A tryptophan sits in a loop at the edge of a helix, part of a site that mixes aromatic rings with lysines and arginines. The site belongs to our target, a TipAS antibiotic-recognition domain-containing protein from Actinomycetes.

Target sequence: MQPDRTYGSSGLDQTEATADGTALIGNFESHTRHLSSPEEREALARKIGEEWNQISSRLAELYATGVPSDDPRAQEVIQQHYNWLRYFWTPDRDSYLRLAEVYANQPKFRKRIERRKPKGLAGYLRDAMTTYAWARLS

The starting design, a 92-residue minibinder: PKVSELSPEKLRELIEAIIWARLVWAMIVPMEDGLTEEDLKEIKEDLDKAAKLLREFVPDEPVDEAEEDFENGKPGDAFFKLVRLFDEVLSS

This is the structural model for those sequences.
């Protein structure tokens, strides 16, 4: 997996595959090292979770109303999803496509994505991420 | 063992494990009061895989502490500790 510079602040380049893996690990540490107290860590985790809920709820609304996954409205939500992932790392095209398939095909993720939401949402998310990856990432 | 001494396959396994642990941790927190017994069983499987891998690199005690948090109904705290341990390994 190789982060690219299109949507991240990491600044990593393609020639550092092992360094890219180290930087992915460092991204979490860089976001959390200044969070000394349990309260600050819990607040960050809550913020991360709330942003996920907002993104997934908006996507479910679009899906339920029949908006295609390649529609600009869906793609705007996927831009938000991509930005949300930057809490953890900055995906390149290949890694974003791999994550899309994890969401659709791994039952523990699919079940949680679709909990209290329409059946098929994980596949819709995967399709929308796939469109985004080919259109926006490298 | 130090990260610089790992095979490419083991390093990839370690990187995939920390990414997976981060994603599980991020999914747990918004669901805290709504985790079912089935959810906790599935999360326990993730915890067990992470713990098994971490024990190759760190003493048992810090891993035991994360497992104890899980057993005490604190799966979010458990996974935060696991992610921190992975960070320690990958920074060594």
């Amino acid at each position: 997996m190789q982060p690219d510079r299109t949507y991240g602040s990491s600044g990593l380049d393609q020639t550092e595959a092992t360094a890219d893996g180290t930087a992915l690990i460092g991204n979490f540490e860089s976001h959390t090292r200044h969070l000394s107290s349990p309260e600050e860590r819990e607040a960050l985790a809550r913020k991360i979770g709330e942003e996920w809920n907002q993104i997934s709820s908006r996507l479910a609304e679009l899906y339920a109303t029949g908006v295609p996954s390649d529609d600009p409205r869906a793609q705007e939500v996927i831009q938000q999803h991509y930005n949300w992932l930057r809490y953890f790392w900055t995906p390149d095209r290949d890694s974003y496509l791999r994550l899309a398939e994890v969401y659709a095909n791994q039952p523990k993720f699919r079940k949680r994505i679709e909990r209290r939401k329409p059946k098929g949402l994980a596949g819709y998310l995967r399709d929308a991420m796939t469109t985004y990856a080919w259109a926006r990432l490298s | 063992p130090k990260v610089s001494e790992l095979s490419p396959e083991k390093l990839r396994e370690l990187i995939e494990a920390i990414i997976w642990a981060r994603l599980v941790w991020a999914m747990i927190v918004p669901m805290e009061d709504g985790l079912t017994e089935e959810d906790l069983k599935e999360i326990k499987e993730d915890l067990d895989k992470a713990a098994k891998l971490l024990r190759e690199f760190v003493p048992d005690e810090p891993v035991d502490e994360a497992e104890e948090d899980f057993e005490n109904g604190k799966p979010g705290d458990a996974f935060f500790k696991l992610v921190r341990l992975f960070d320690e390994v990958l920074s060594s």

All structures and binding outcomes here are computational predictions, and none has been measured.

In the starting model, the binder's first helix lies along a largely hydrophobic surface that includes the target's Phe28, Phe88 and Phe109. Its second helix offers acidic side chains to the target's Lys108, Lys111, Arg112 and Arg115, while its fourth also leans on Phe28. Each trial alters the best design so far, the incumbent, and substitutions always refer to binder residues.

## Trial 1: Asp39→Tyr

The predicted effect of Asp39→Tyr on binding, judged against the incumbent, is a reduction. Asp39, on the binder's second helix, forms a salt bridge with the target's Arg115. Tyrosine removes the charge and adds bulk. Either could matter, but the variant cannot be placed reliably on the target.

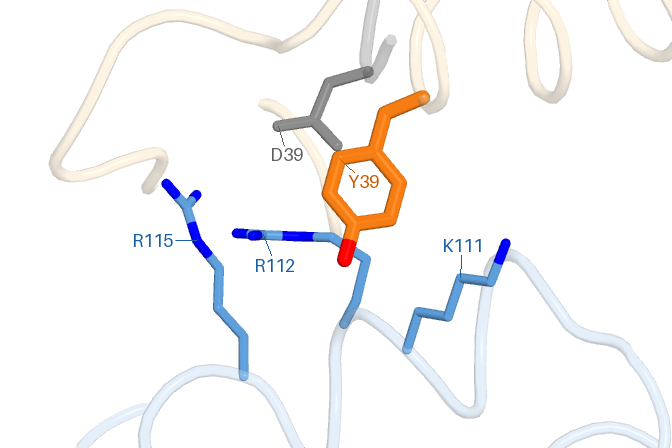
Asp39→Tyr, with the old side chain in gray, the new one in orange, and the target's Lys111, Arg112 and Arg115 in blue. These views use one predicted model apiece and draw its polar contacts as dashes; a bond that most other predictions lack is treated as absent in the text.

## Trial 2: Asp39→Asn

With Asp39→Asn, predicted binding goes down. Asparagine is nearly the same shape as aspartate but neutral, which makes this a cleaner comparison. The pose is again uncertain, yet both results suggest that the negative charge facing the target's Arg115 is what counts.

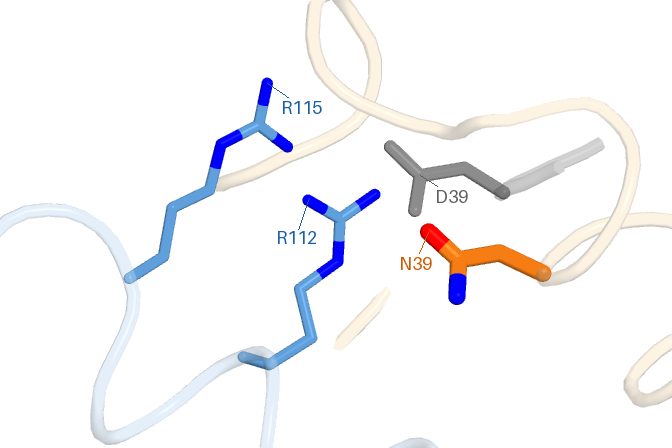
Asp39→Asn, shown with the target's Arg112 and Arg115.

## Trial 3: Phe80→Tyr

The binder with Phe80→Tyr is predicted to be comparable to the incumbent, which stays. On the fourth helix, Phe80 rests against the target's Phe28 and Arg41. Tyrosine keeps only the Phe28 contact, and its hydroxyl brings no evident benefit.

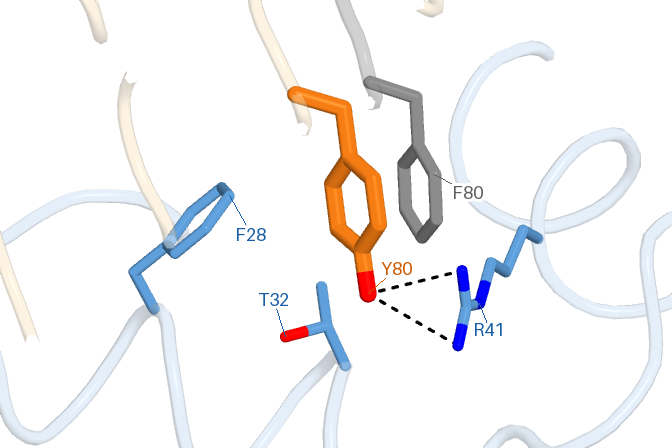
Phe80→Tyr beside the target's Phe28, Thr32 and Arg41.

## Trial 4: Phe80→Gln

The computed effect of Phe80→Gln on binding is an improvement. Glutamine trades the ring's packing for a hydrogen bond to the target's Thr32. On the first helix, Ile19 also picks up the target's Arg98, and Leu23 reaches its Val102, so the benefit may extend beyond the new bond. This variant becomes the incumbent.

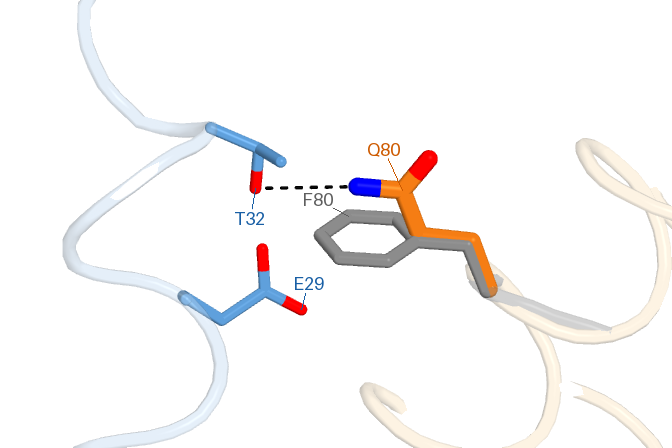
Phe80→Gln near the target's Glu29 and Thr32, with the old binder laid onto the new pose.

## Trial 5: Val83→Trp

With Val83→Trp, modelled binding drops sharply. The incumbent's Val83, on the fourth helix, has no consistent partner. Tryptophan reaches the target's Phe28, but the binder shifts and its first helix exchanges contacts: Ile19, for example, leaves the target's Arg98 for Trp89. Accommodating the large ring probably costs more than its contact earns.

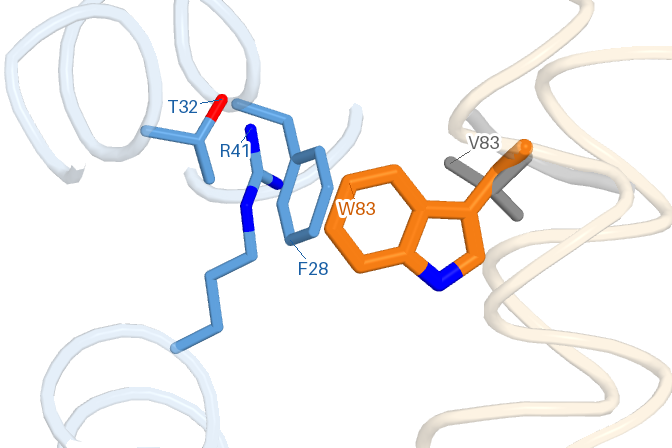
Val83→Trp with the target's Phe28, Thr32 and Arg41, the old binder overlaid on the new pose.

## Trial 6: Leu23→Phe

The design with Leu23→Phe is predicted to bind far more strongly than the incumbent, and replaces it. On the first helix, Leu23 nestles among the target's Trp89, Leu99, Val102 and Phe109. Phenylalanine keeps them all and adds Arg98, while the pose shifts and the binder's Val29 leaves the target's Ala45. A larger, flat ring plausibly fills this partly aromatic pocket better.

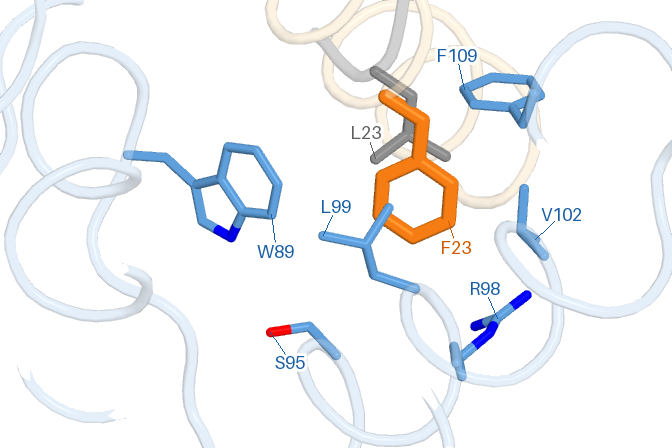
Leu23→Phe among the target's Trp89, Ser95, Arg98, Leu99, Val102 and Phe109.

## Trial 7: Arg22→Ile

The expected effect of Arg22→Ile on binding is a large reduction. This first-helix arginine lies against the target's Trp89, whereas isoleucine meets its Phe88. The binder moves, and Phe23 loses the target's Arg98 and Val102. Arginine's long, positive side chain suits an aromatic neighbour and may help hold the helix in position.

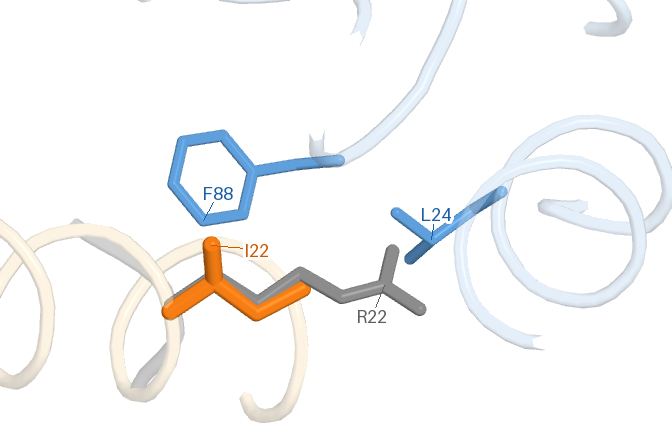
Arg22→Ile with the target's Leu24 and Phe88, the old binder superimposed on the new pose.

## Trial 8: Trp20→Lys

With Trp20→Lys, computed binding falls. Trp20, also on the first helix, covers the target's Val102, Gln106 and Phe109. Lysine gives up that broad packing and puts a positive charge near the target's Lys108. Lost surface and repulsion probably both contribute.

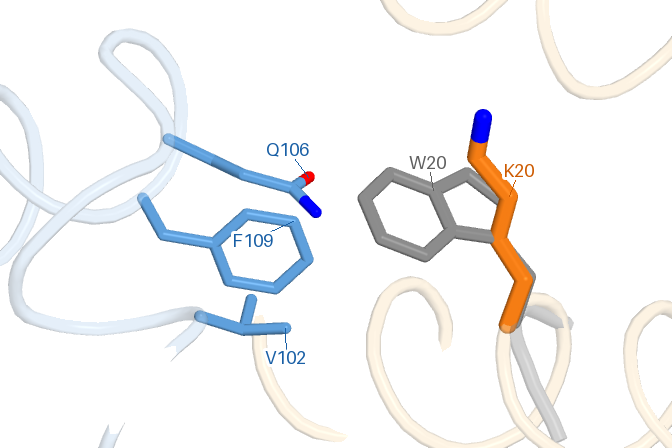
Trp20→Lys beside the target's Val102, Gln106 and Phe109.

## Trial 9: Pro30→Ile + Glu42→Gln

The binder with Pro30→Ile + Glu42→Gln is predicted to be far weaker than the incumbent. Pro30, in the loop after the first helix, sits against the target's Trp52 and Trp84. Glu42, on the second helix, forms salt bridges with the target's Lys111 and Arg112. A rigid ring and a charge disappear together, so neither can be blamed alone, and no dependable pose emerges.

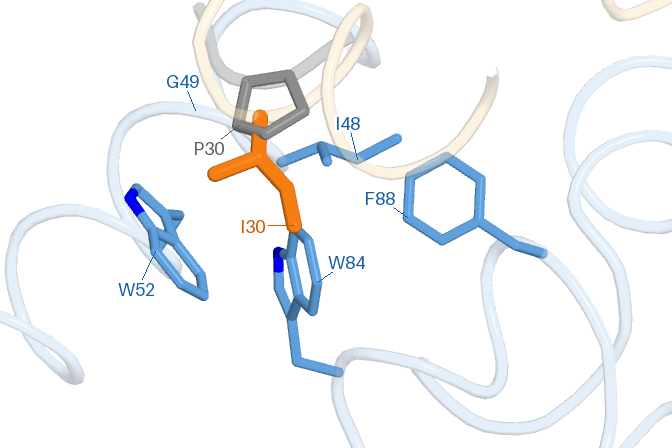
Pro30→Ile with the target's Trp52, Trp84 and nearby residues, the variant laid onto the earlier pose.

## Trial 10: Leu35→Ile + Gln80→Val

Judged against the incumbent, Leu35→Ile + Gln80→Val reduces predicted binding. The binder's loop residue Leu35 grazes the target's Arg112, and Gln80 now rests on the target's Phe28. Neither replacement holds a steady contact. The pose shifts, and a new contact between the binder's Met27 and the target's Lys108 apparently fails to compensate.

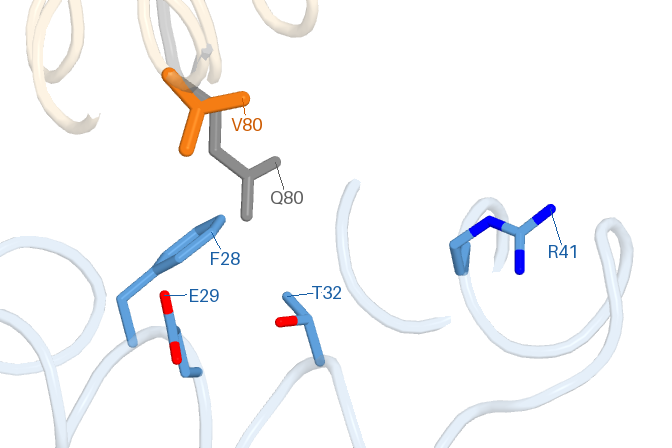
Gln80→Val with the target's Phe28, Glu29, Thr32 and Arg41.

## Trial 11: Asp39→Trp + Gln80→Val

With Asp39→Trp + Gln80→Val, predicted binding goes down steeply. The incumbent's Asp39 pairs with the target's Arg112 and Arg115. Tryptophan instead leans on the target's Lys108, while valine only brushes Phe28. The binder shifts and its Glu42 loses its salt bridges too. Disrupted charge pairing is a likely cause, though valine may share the blame.

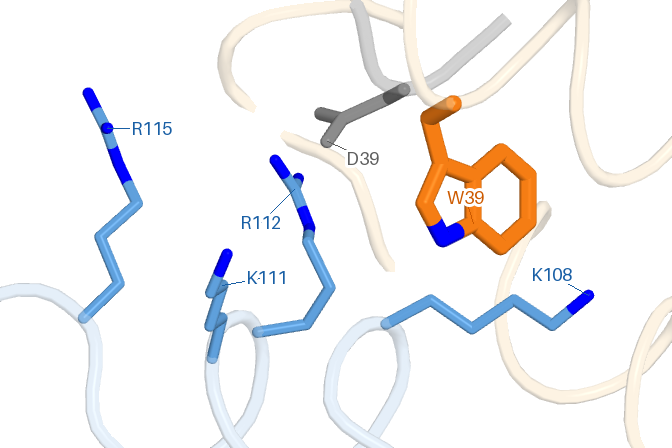
Asp39→Trp with the target's Lys108, Lys111, Arg112 and Arg115.

## Trial 12: Thr36→Gln + Glu42→Trp

The binder with Thr36→Gln + Glu42→Trp is modelled as far weaker than the incumbent. In the loop, position 36 loses its faint contact with the target's Arg115. Tryptophan exchanges Glu42's salt bridges for packing against the target's Pro107 and Lys108, and in the shifted pose the binder's Asp39 loses its bridges as well. Mirroring the previous trial, this suggests that the two acids support each other.

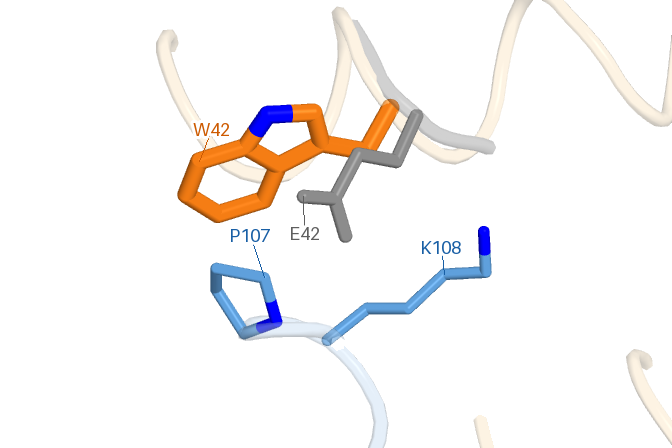
Glu42→Trp beside the target's Pro107 and Lys108, with the old binder laid onto the new pose.

## Trial 13: Leu35→Trp

The modelled effect of Leu35→Trp on binding is a reduction. Tryptophan makes fuller contact with the target's Arg112 than leucine does, but the binder's Glu42 loses its salt bridge to that same arginine. The extra packing seems a poor trade.

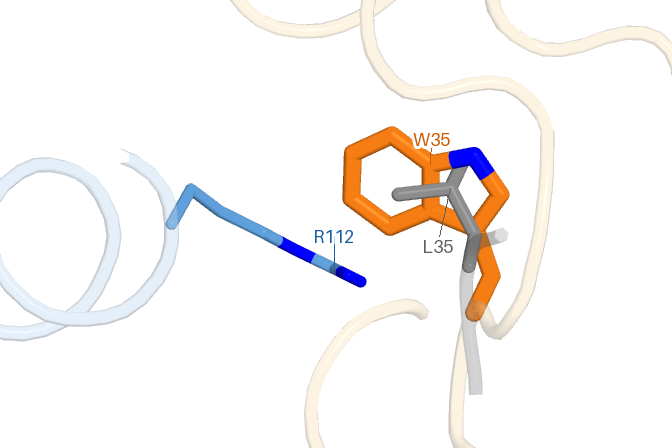
Leu35→Trp next to the target's Arg112.

## Trial 14: Met31→Tyr

With Met31→Tyr, expected binding falls a long way. The binder's loop methionine touches the target's Trp52 and Arg112. Tyrosine keeps Arg112 and hydrogen-bonds to the target's Asn53, but loses Trp52, and the binder adopts a different pose. A flexible chain may fit here where a stiff ring cannot.

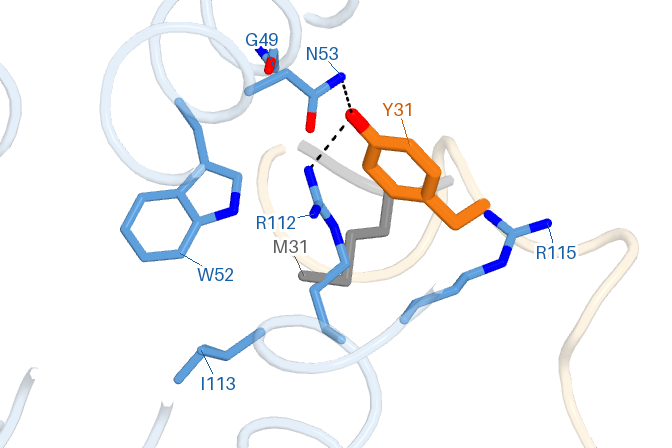
Met31→Tyr among target residues including Trp52, Asn53 and Arg112.

## Trial 15: Pro30→Arg

The design with Pro30→Arg is predicted to bind far more weakly than the incumbent. A long, charged side chain replaces the compact ring that meets the target's Trp52 and Trp84. As in the variant carrying isoleucine here, the pose is too uncertain to interpret. Proline may matter for both its fit and the shape it gives the loop.

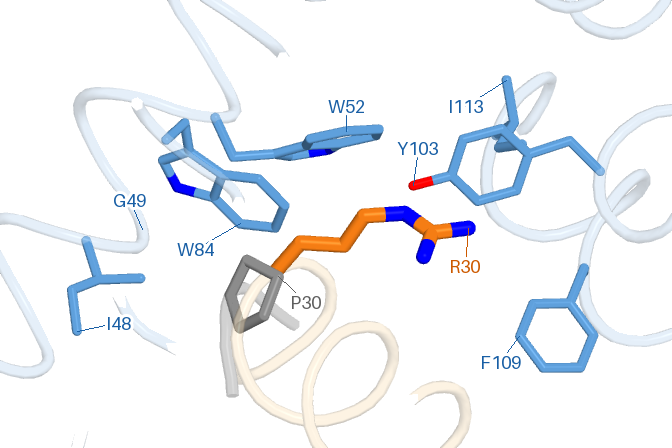
Pro30→Arg with the target's Trp52, Trp84 and surrounding residues, the variant overlaid on the earlier pose.

## Trial 16: Ile18→Arg + Ile19→Glu

The predicted effect of Ile18→Arg + Ile19→Glu on binding is an improvement, and both first-helix substitutions join the incumbent. Position 18 has no lasting target contact before or after. Ile19 only skims the target's Arg98, whereas glutamate lies along it, forms a salt bridge with it and hydrogen-bonds to the target's Ser95. The binder's Glu16 gives up its own bridge to Arg98. The new polar contacts offer a plausible explanation, but neither substitution is tested alone.

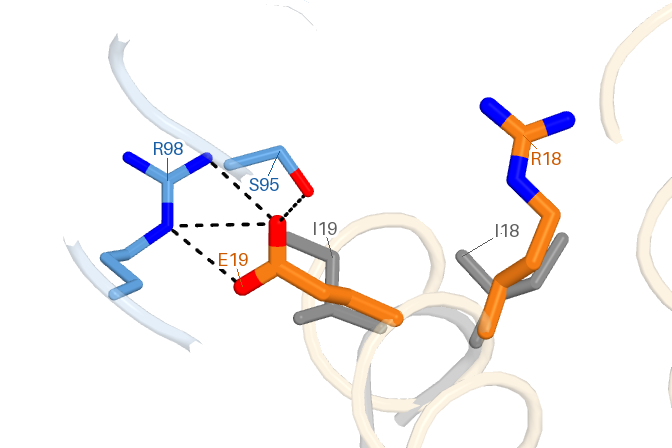
Ile18→Arg + Ile19→Glu with the target's Ser95 and Arg98.

## Trial 17: Arg84→Lys

With Arg84→Lys, computed binding stays put, and the incumbent keeps its arginine. This fourth-helix residue forms a salt bridge with the target's Glu29, which lysine hardly reaches. Either the bridge contributes little or a nearby positive charge is enough.

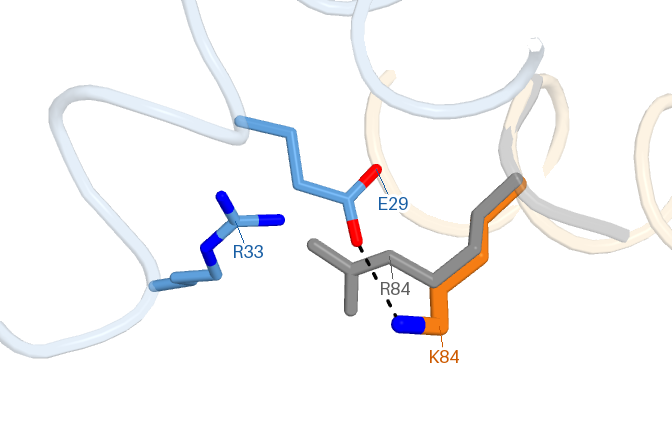
Arg84→Lys near the target's Glu29 and Arg33.

## Trial 18: Asp39→Ser + Glu42→Phe

The binder with Asp39→Ser + Glu42→Phe is expected to be weaker than the incumbent. Serine loses aspartate's salt bridges to the target's Arg112 and Arg115. The incumbent's Glu42 lies against the target's Lys108 and pairs with Lys111, but phenylalanine merely brushes Lys108. Neutral side chains again seem poorly matched to this basic patch.

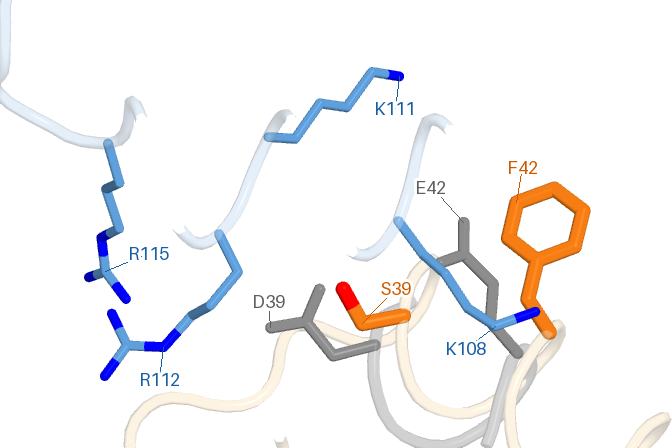
Asp39→Ser + Glu42→Phe with the target's Lys108, Lys111, Arg112 and Arg115.

## What this target wants

The best design carries Ile18→Arg + Ile19→Glu + Leu23→Phe + Phe80→Gln. It is predicted to bind far better than the start, and its interface is modelled with confidence.

Its sequence: PKVSELSPEKLRELIEAREWARFVWAMIVPMEDGLTEEDLKEIKEDLDKAAKLLREFVPDEPVDEAEEDFENGKPGDAFQKLVRLFDEVLSS

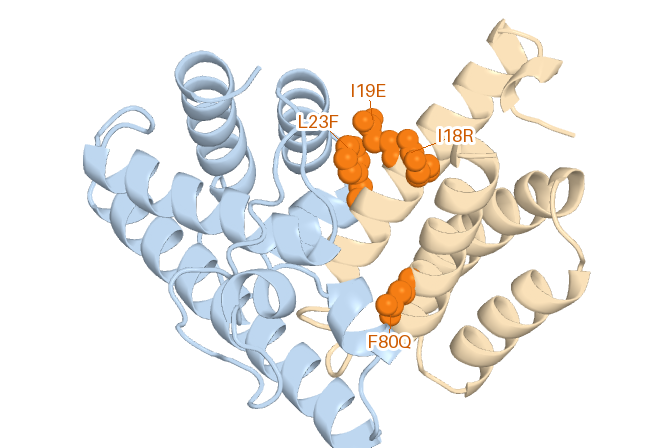
The final complex, with the target in pale blue, the binder in pale orange and side chains that differ from the start as orange spheres.

The predictions favor an aromatic core on the binder's first helix. Phe23, the substitution with the largest gain, fills the pocket lined by the target's Trp89, Leu99, Val102 and Phe109. Alongside it, the binder does best with Trp20's broad ring and with Arg22 against the target's Trp89. Glu19, introduced together with Arg18, complements the target's Ser95 and Arg98 at the pocket's polar rim.

In the binder's loop, they favor compact Pro30 and flexible Met31 against the target's Trp52. On the second helix, they favor acids facing the target's lysines and arginines. That evidence is direct for Asp39 and less so for Glu42, which changes only in pairs. On the fourth helix, glutamine at 80, within hydrogen-bonding reach of the target's Thr32, beats the aromatic rings tried, while position 84 accepts arginine or lysine.

The predictions argue against neutralizing those acids, replacing Trp20 with a positive charge near the target's Lys108, or adding bulky rings at binder positions 31, 35 and 83. Each of those rings makes a new or fuller contact, yet existing contacts are lost and predicted binding falls.